# An antibody Fv at the helical face of PilZ

## The starting complex

The starting design is an antibody Fv that sits across the helices and neighbouring loops of the pilus assembly protein PilZ from Desulfuromonadia. All structures and binding outcomes described here are computational predictions, not measurements.

Target sequence, possibly a single domain: MEIMEQRRFRRVSFVTESFIAAGNQRLKATLEDLSLRGALLTLAEEPPFAPGDSCSVSIALANSNIVLEFEAEVAHLRGMQVGVKIVRIDLDSMTHLRSIIEFNSAEPDEVRKELSFL

Starting design: VH: EVQLVESGGGLVQPGGSLRLSCAASGFTIRNKLMNWVRQAPGKGLEWVGEILNTGGIQTTHYAESVKGRFTISRDDSKNSLYLQMNSLKTEDTAVYYCARLGGSKYDSSGEFIGKPPWGQGTTVTVSS VL: DIVMTQTPLSLSVTPGQPASISCKSSQSLTLFEDITFLNWVLQKPGQSPQRLIYEASNRDSGVPDRFSGSGSGTDFTLKISRVEAEDVGVYYCMQVLLLPTFGQGTKLEIK

Predicted complex (target, then binder):
């Protein structure tokens, strides 16, 4: 029997240009997927991060002036990939995040229920 | 400087239709969460609905009391928000405001950007 | 929908005396143990509503420091340390976590 994991947060594939910053470094990345709880990013270079590191993430939404921004914690690393957990986000960015997840979800009404787990 | 101005209110019979407009100045509504809020005579505030564009993705949500009857739209080239109201009921009688409801008075870089605006309101009366 | 419950629904206050308004939500408005999506809005007589407080405790520009907001989770308070004549109006708490909802309003009057 596999460990029963309660999936709380829908992940959607949403590929766009992004940046991840920690300390004095700001690195270009590609966003791979996104949820209300976190993001998966791919860097062009070896990530200078460790799990538990604080970082900030900015996601440029194509063909717009919107930058979705949040503070995060590095959750895992695999090669050039960095998984981050959102730890702080303002209302404007949360509103955009919800819209992206709802639009790309098969069950958009269920996305709002996920807020109770945050 | 930052302003929202509603227009299009008036007297309409039950079952009728009316279209409200909201013109923004001093900021752009593009990519902002925009809301309609109403206030019946002598009553409190009631949220009506919202519209947001996120990089070409548009989402709308409505209060249950108006769902299926009201439609929010926007025209970014005119910096304007609209509320189409169909199948009007006497219970829809209210002052209607367009507004930004949330957001910090600072942006992500710590710069002061002010509080989100409310319009002056436009009155809709639904009566036989 | 998140239900917002205000108490009291009306206050009559002597100028210079404090006032306190309670707001309770039917579910937590605090995310990440940090961000609270609770606003306070004032509608003065004959005017449109305007925000006073955002994120439970942050004053908007032009709001006097005699106004303070506090609370997290489901319990919130707006306090006015010394009520002035210009403070008359109806105070609403509102949440912006989900589809926005308002409390019933608290009418503040000078006696």
């Amino acid at each position: 029997m596999e460990i029963m994991e309660q999936r709380r947060f829908r992940r959607v594939s949403f590929v766009t240009e992004s940046f991840i910053a920690a300390g004095n470094q700001r690195l270009k990345a590609t966003l791979e997927d996104l949820s209300l709880r976190g993001a998966l990013l791919t860097l062009a270079e070896e990530p200078p991060f460790a799990p538990g590191d604080s970082c900030s993430v900015s996601i440029a939404l194509a063909n717009s002036n919107i930058v979705l921004e949040f503070e995060a914690e590095v959750a895992h690393l695999r090669g050039m990939q960095v998984g981050v957990k959102i730890v702080r986000i303002d209302l404007d960015s949360m509103t955009h995040l919800r819209s992206i997840i709802e639009f790309n979800s098969a069950e958009p009404d269920e996305v709002r229920k996920e807020l109770s787990f945050l | 400087e930052v302003q929202l101005v509603e227009s299009g209110g008036g007297l309409v019979q039950p079952g009728g239709s009316l279209r409200l407009s909201c013109a923004a100045s001093g900021f752009t509504i593009r990519n902002k969460l925009m809301n309609w809020v109403r206030q019946a005579p002598g009553k409190g505030l009631e949220w009506v609905g919202e519209i947001l564009n996120t990089g070409g993705i548009q989402t709308t949500h409505y209060a249950e009391s108006v769902k299926g009857r009201f439609t929010i739209s926007r025209d970014d080239s005119k910096n304007s928000l609209y509320l189409q109201m169909n199948s009007l009921k006497t219970e829809d009688t209210a002052v209607y405001y367009c507004a930004r409801l949330g957001g910090s008075k600072y942006d992500s870089s710590g710069e002061f950007i002010g509080k989100p605006p409310w319009g002056q309101g436009t009155t809709v009366t639904v009566s036989s | 929908d998140i239900v917002m419950t205000q108490t009291p629904l009306s206050l009559s206050v002597t100028p210079g005396q404090p006032a306190s308004i309670s707001c309770k939500s039917s579910q937590s408005l605090t995310l990440f143990e940090d961000i609270t999506f609770l606003n306070w809005v004032l509608q003065k007589p004959g005017q449109s509503p305007q925000r006073l407080i955002y994120e439970a405790s942050n004053r908007d520009s032009g709001v006097p420091d005699r106004f303070s907001g506090s609370g997290s989770g489901t319990d919130f308070t707006l306090k006015i340390s010394r009520v002035e004549a210009e403070d008359v109006g109806v105070y609403y708490c509102m949440q912006v976590l989900l589809l926005p909802t308002f409390g019933q309003g608290t009418k503040l009057e000078i006696k």

Numbering is sequential along each chain and follows no antibody convention. Binder residues are marked VH or VL, and unmarked residues belong to PilZ.

VH covers the helix running from T95 to F103. VH L33, VH L52 and VH I57 provide nonpolar packing, while VH T54 and VH T59 hydrogen-bond to H96 and S99, respectively. VL meets L91 and L115, and settles VL F32 among I86, I89, M94 and L118. Both chains reach R112.

## The VL loops and the R112 region

The first step combines VL D34N and VL I35L. The original aspartate forms a salt bridge with R88, and the isoleucine only grazes I89. The variant outperforms the start in silico and becomes the parent, the design on which further mutations are made. VL N34 still rests against R88 without the salt bridge, while VL L35 packs against I89 and L91. Leucine's different branching may suit this nonpolar patch, although the two mutations cannot be credited separately.

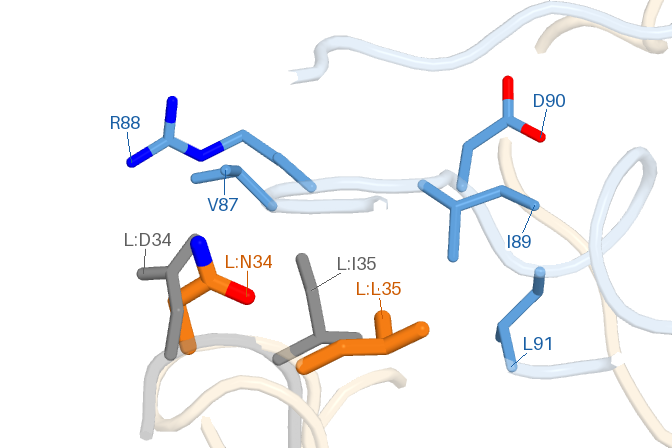
VL D34N and VL I35L beside target residues V87 to L91, with old side chains in gray, new ones in orange and the target in blue. These views use one predicted model apiece and draw its polar contacts as dashes; the text goes by what most predictions agree on, which may be fewer bonds.

Next come VH Q58S, at a glutamine that brushes F103, and VL L99N, at a leucine lying against R112. The pair is predicted to be harmless but no improvement, so the parent stays. The serine remains marginal, VL N99 hydrogen-bonds to R112, and VH E50 loses its salt bridge to that arginine. One polar partner may simply be replacing another.

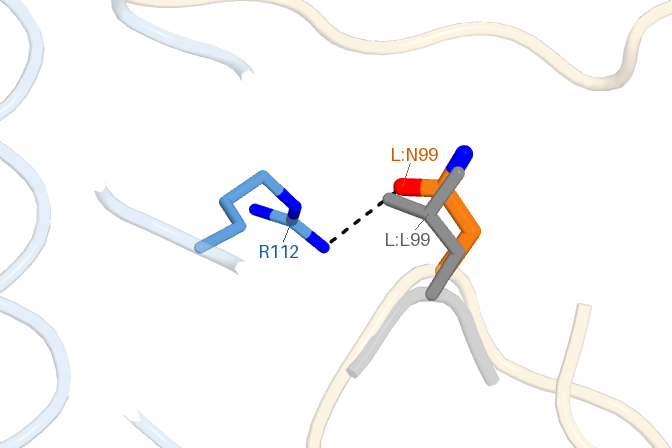
VL L99N beside target R112.

The third step pairs VH D107H, where the aspartate has no lasting contact, with VL L35Y, where the leucine touches I89 and L91. This combination underperforms in silico. VH H107 gains a hydrogen bond to D92, but VL Y35 lies against R88, I89 and D90, giving up L91, and VL L31 loses L115. The aromatic ring may fit the patch less well than leucine does.

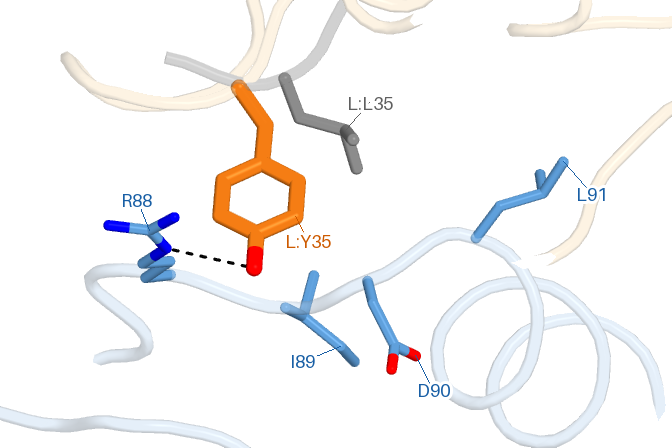
VL L35Y with target R88, I89, D90 and L91.

VH E50Q and VL N34W then replace the glutamate paired with R112 and the asparagine resting on R88. They are predicted to be very harmful, and no reliable bound arrangement emerges. Removing an acid near an arginine-rich surface could be responsible, as could crowding by the indole.

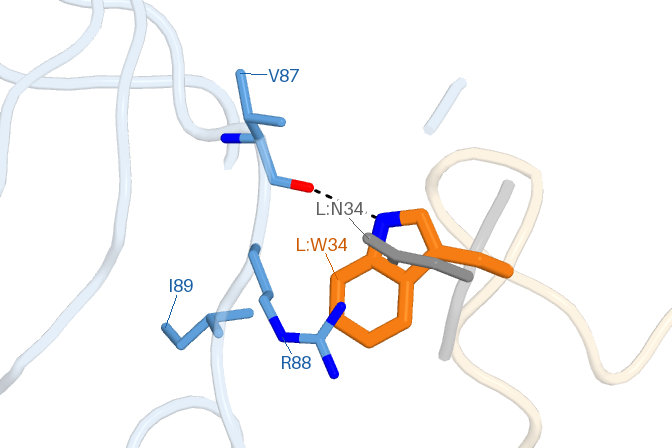
VL N34W with target V87, R88 and I89.

## The central helix and its flanks

In the fifth step, VH T54I replaces a threonine that hydrogen-bonds to H96 and packs against H96 and I100. It comes with VH S108D, at a serine skimming V67 and E69. The variant falls far below the parent in silico and cannot be placed on the target with confidence. Either the lost hydroxyl or a new acid near E69 is a plausible cause.

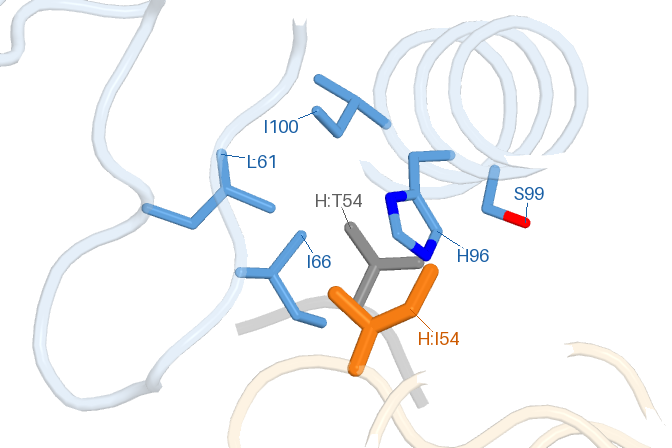
VH T54I with target L61, I66, H96, S99 and I100.

The following step makes VH T54I again at the H96 contact, now with VH E111R, at a glutamate that does not steadily touch the target. The prediction is harmful. VH I54 reaches L61 and I66 and still touches H96, but loses the hydrogen bond and the I100 contact. VH R111 remains unengaged, which suggests, without proving, that the cost lies in replacing a small polar partner of H96.

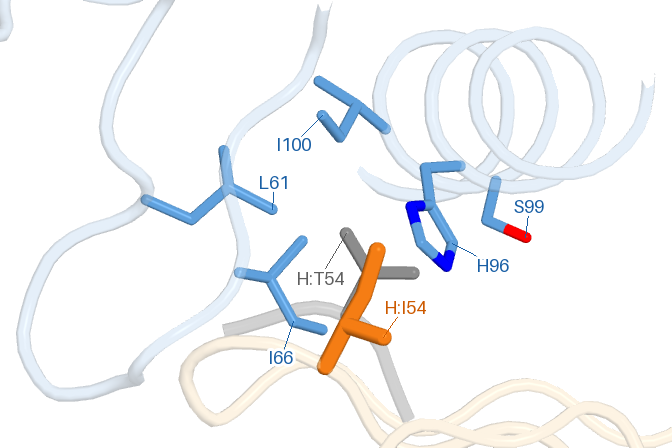
VH T54I among target L61, I66, H96 and I100.

VH E50G removes the side chain salt-bridged to R112, and VH D107T alters an aspartate with no stable partner. Together they underperform severely in silico, leaving no dependable complex to inspect. As with VH E50Q, a negative charge disappears near R98 and R112. The shared result hints that this charge matters, though neither variant isolates it.

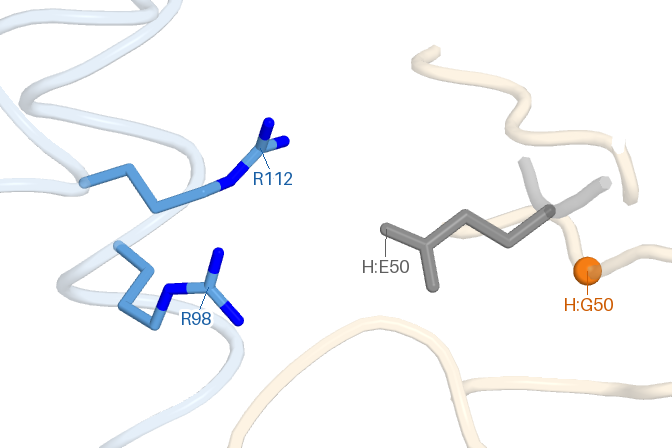
VH E50G with target R98 and R112.

The eighth step brings together VH T59V, at the threonine hydrogen-bonded to S99, and VL N34E, at the asparagine against R88. The pair is predicted to be harmful. VL E34 restores a salt bridge to R88, but VH V59 scarcely reaches S99, and VH T54 loses I100. Valine resembles threonine in shape but lacks its hydroxyl, so the missing hydrogen bond is a likely cost that the new ion pair does not repay.

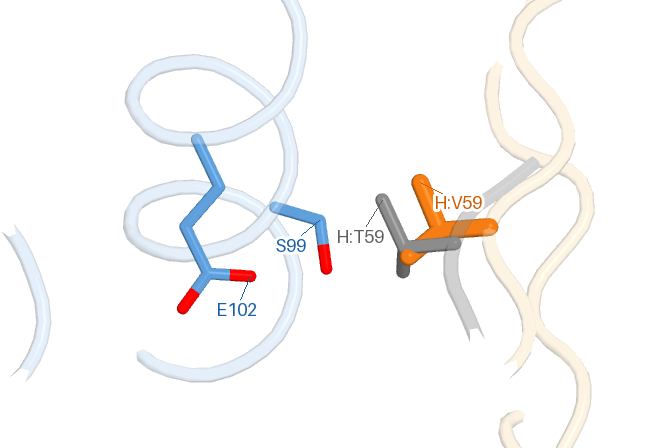
VH T59V with target S99 and E102.

VH L33Y changes the leucine resting on T95, while VH S108I changes the serine at the edge of V67 and E69. In silico, the result is far worse than the parent. No trustworthy binding geometry is found, so contacts cannot explain the loss. Both side chains grow, and either might crowd the interface.

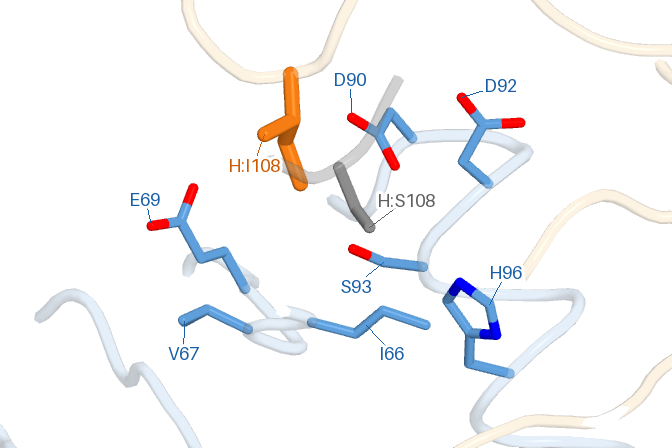
VH S108I with nearby target residues, including V67, E69, D92 and S93.

## The surface around M94 and L115

The tenth step combines VH E50Q, at the partner of R112, with VL L31W, at a leucine touching L115 and L118. A large loss is predicted, again without a credible bound structure. Tryptophan may be too bulky here, but every variant lacking VH E50 fares very poorly, which strengthens the suspicion that the acid is needed.

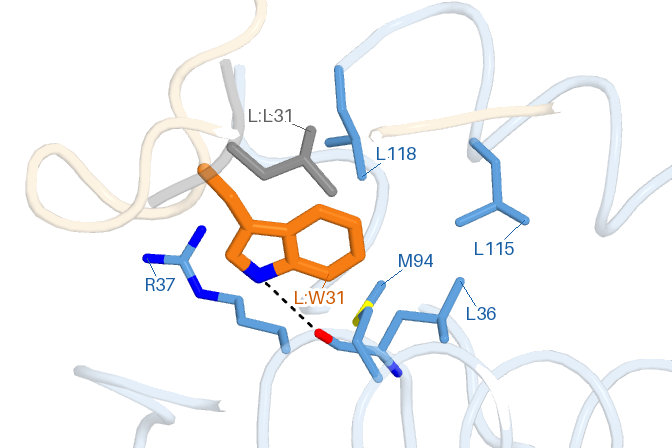
VL L31W with target L36, R37, M94, L115 and L118.

VL F37M replaces a phenylalanine lying on L91 and M94, and VL L99N again replaces the leucine against R112. This pair is predicted to be helpful and becomes the parent. VL M37 keeps both nonpolar contacts, and VL N99 hydrogen-bonds to R112 as VH E50 releases it, so that particular salt bridge appears dispensable. Elsewhere, VL L31 gains M94, VH S109 meets N65, and VH S108 forms a backbone hydrogen bond with V67. Because VL L99N made little difference in its earlier pairing, the flexible methionine is the likelier contributor, perhaps by letting the Fv settle more closely.

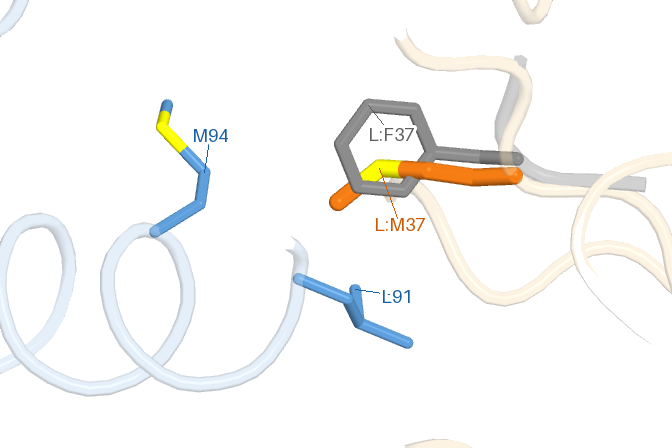
VL F37M with target L91 and M94.

## CDR-H2 and the VL contacts with R88 and R112

The twelfth step introduces VH T54Y, at the threonine contacting H96 and I100, and VH G103M, at a glycine just within reach of L91 and D92. The variant underperforms its parent by a wide margin in silico. VH Y54 touches L61, S99 and I100 and hydrogen-bonds to the I100 backbone, but abandons H96. VH L52 loses T95 and H96, VH I57 loses I100, and the methionine adds no firm contact. The large ring probably displaces its neighbours from the helix.

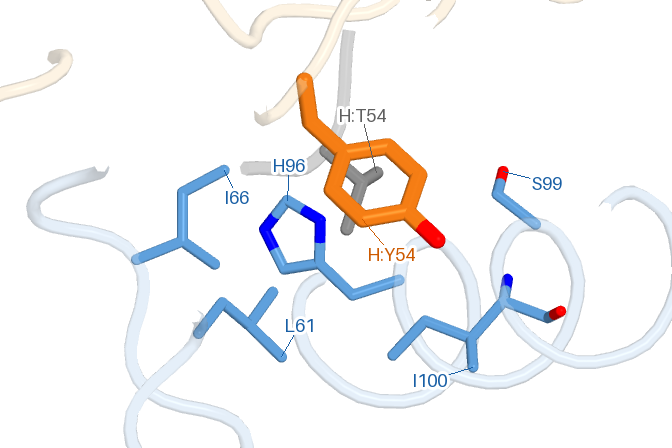
VH T54Y with target L61, I66, H96, S99 and I100.

VL N34Q lengthens an asparagine that now hydrogen-bonds to the V87 backbone as well as touching R88. Alongside it, VL L98Q replaces a leucine against R112 and L115. Predicted binding is essentially unchanged, and the parent is retained. VL Q34 keeps R88 and bonds to the I89 backbone instead, while VL Q98 trades its packing for a hydrogen bond to the R112 backbone. These exchanges may roughly balance.

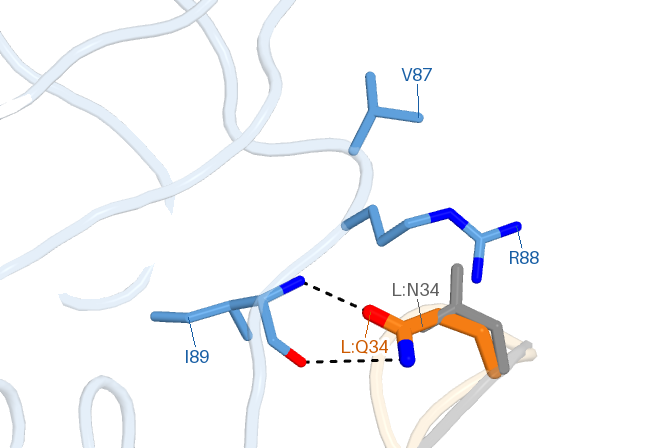
VL N34Q with target V87, R88 and I89.

VH G56P alters a glycine with no persistent contact, and VL L98W alters the same leucine against R112 and L115. The variant outperforms the parent in silico and is carried forward. VL W98 keeps both contacts and adds R98, VH P56 lightly touches A62, and VH H61 gains packing against E102. The broad indole plausibly suits the long arginine side chains, while proline may stiffen CDR-H2, but their contributions are not separated.

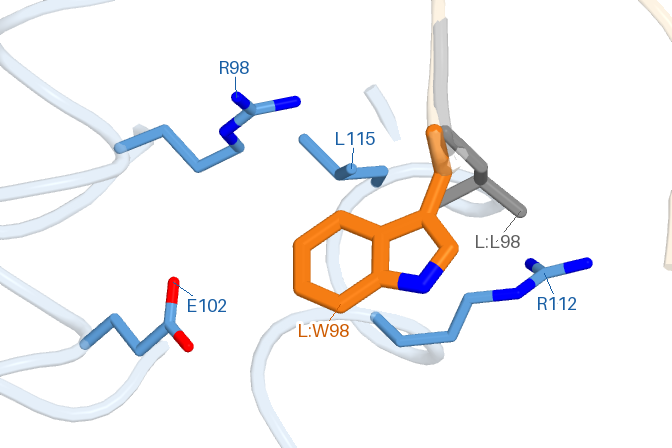
VL L98W with target R98, E102, R112 and L115.

## What PilZ asks of a binder

The best design of the series carries VH G56P together with VL D34N, I35L, F37M, L98W and L99N. It far outperforms the start in silico, and its interface is modelled with confidence.

Final design: VH: EVQLVESGGGLVQPGGSLRLSCAASGFTIRNKLMNWVRQAPGKGLEWVGEILNTGPIQTTHYAESVKGRFTISRDDSKNSLYLQMNSLKTEDTAVYYCARLGGSKYDSSGEFIGKPPWGQGTTVTVSS VL: DIVMTQTPLSLSVTPGQPASISCKSSQSLTLFENLTMLNWVLQKPGQSPQRLIYEASNRDSGVPDRFSGSGSGTDFTLKISRVEAEDVGVYYCMQVLWNPTFGQGTKLEIK

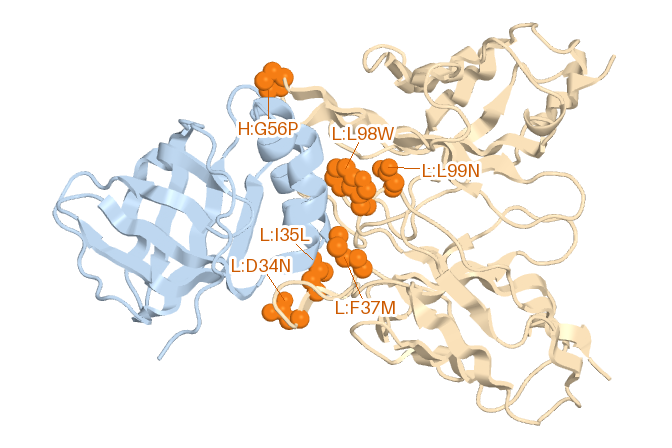
The final complex, with the target in pale blue, the binder in pale orange and the side chains that differ from the start as orange spheres.

Along the central helix, the predictions favor small hydroxyl-bearing residues, with VH T54 facing H96 and VH T59 facing S99, flanked by aliphatic packing from VH L33, VH L52 and VH I57. They also favor keeping the acid VH E50, which pairs with R98 in the final model. Nearby, VH R100 and VH S104 supply polar partners for D92.

On the VL side, the preference is for nonpolar coverage: aromatic VL F32 against I86, I89 and L118, VL L35 and VL M37 around L91, and the broad ring of VL W98 across R98, R112 and L115. A neutral amide that can reach the target backbone is sufficient at VL position 34, with no salt bridge to R88 required.

Since the mutations come in pairs, these assignments remain inferences. With that caution, the predictions argue against removing the charge at VH position 50, replacing the threonines at VH positions 54 and 59 with hydrophobic residues, or introducing large rings at VH positions 33 and 54 or VL positions 31, 34 and 35.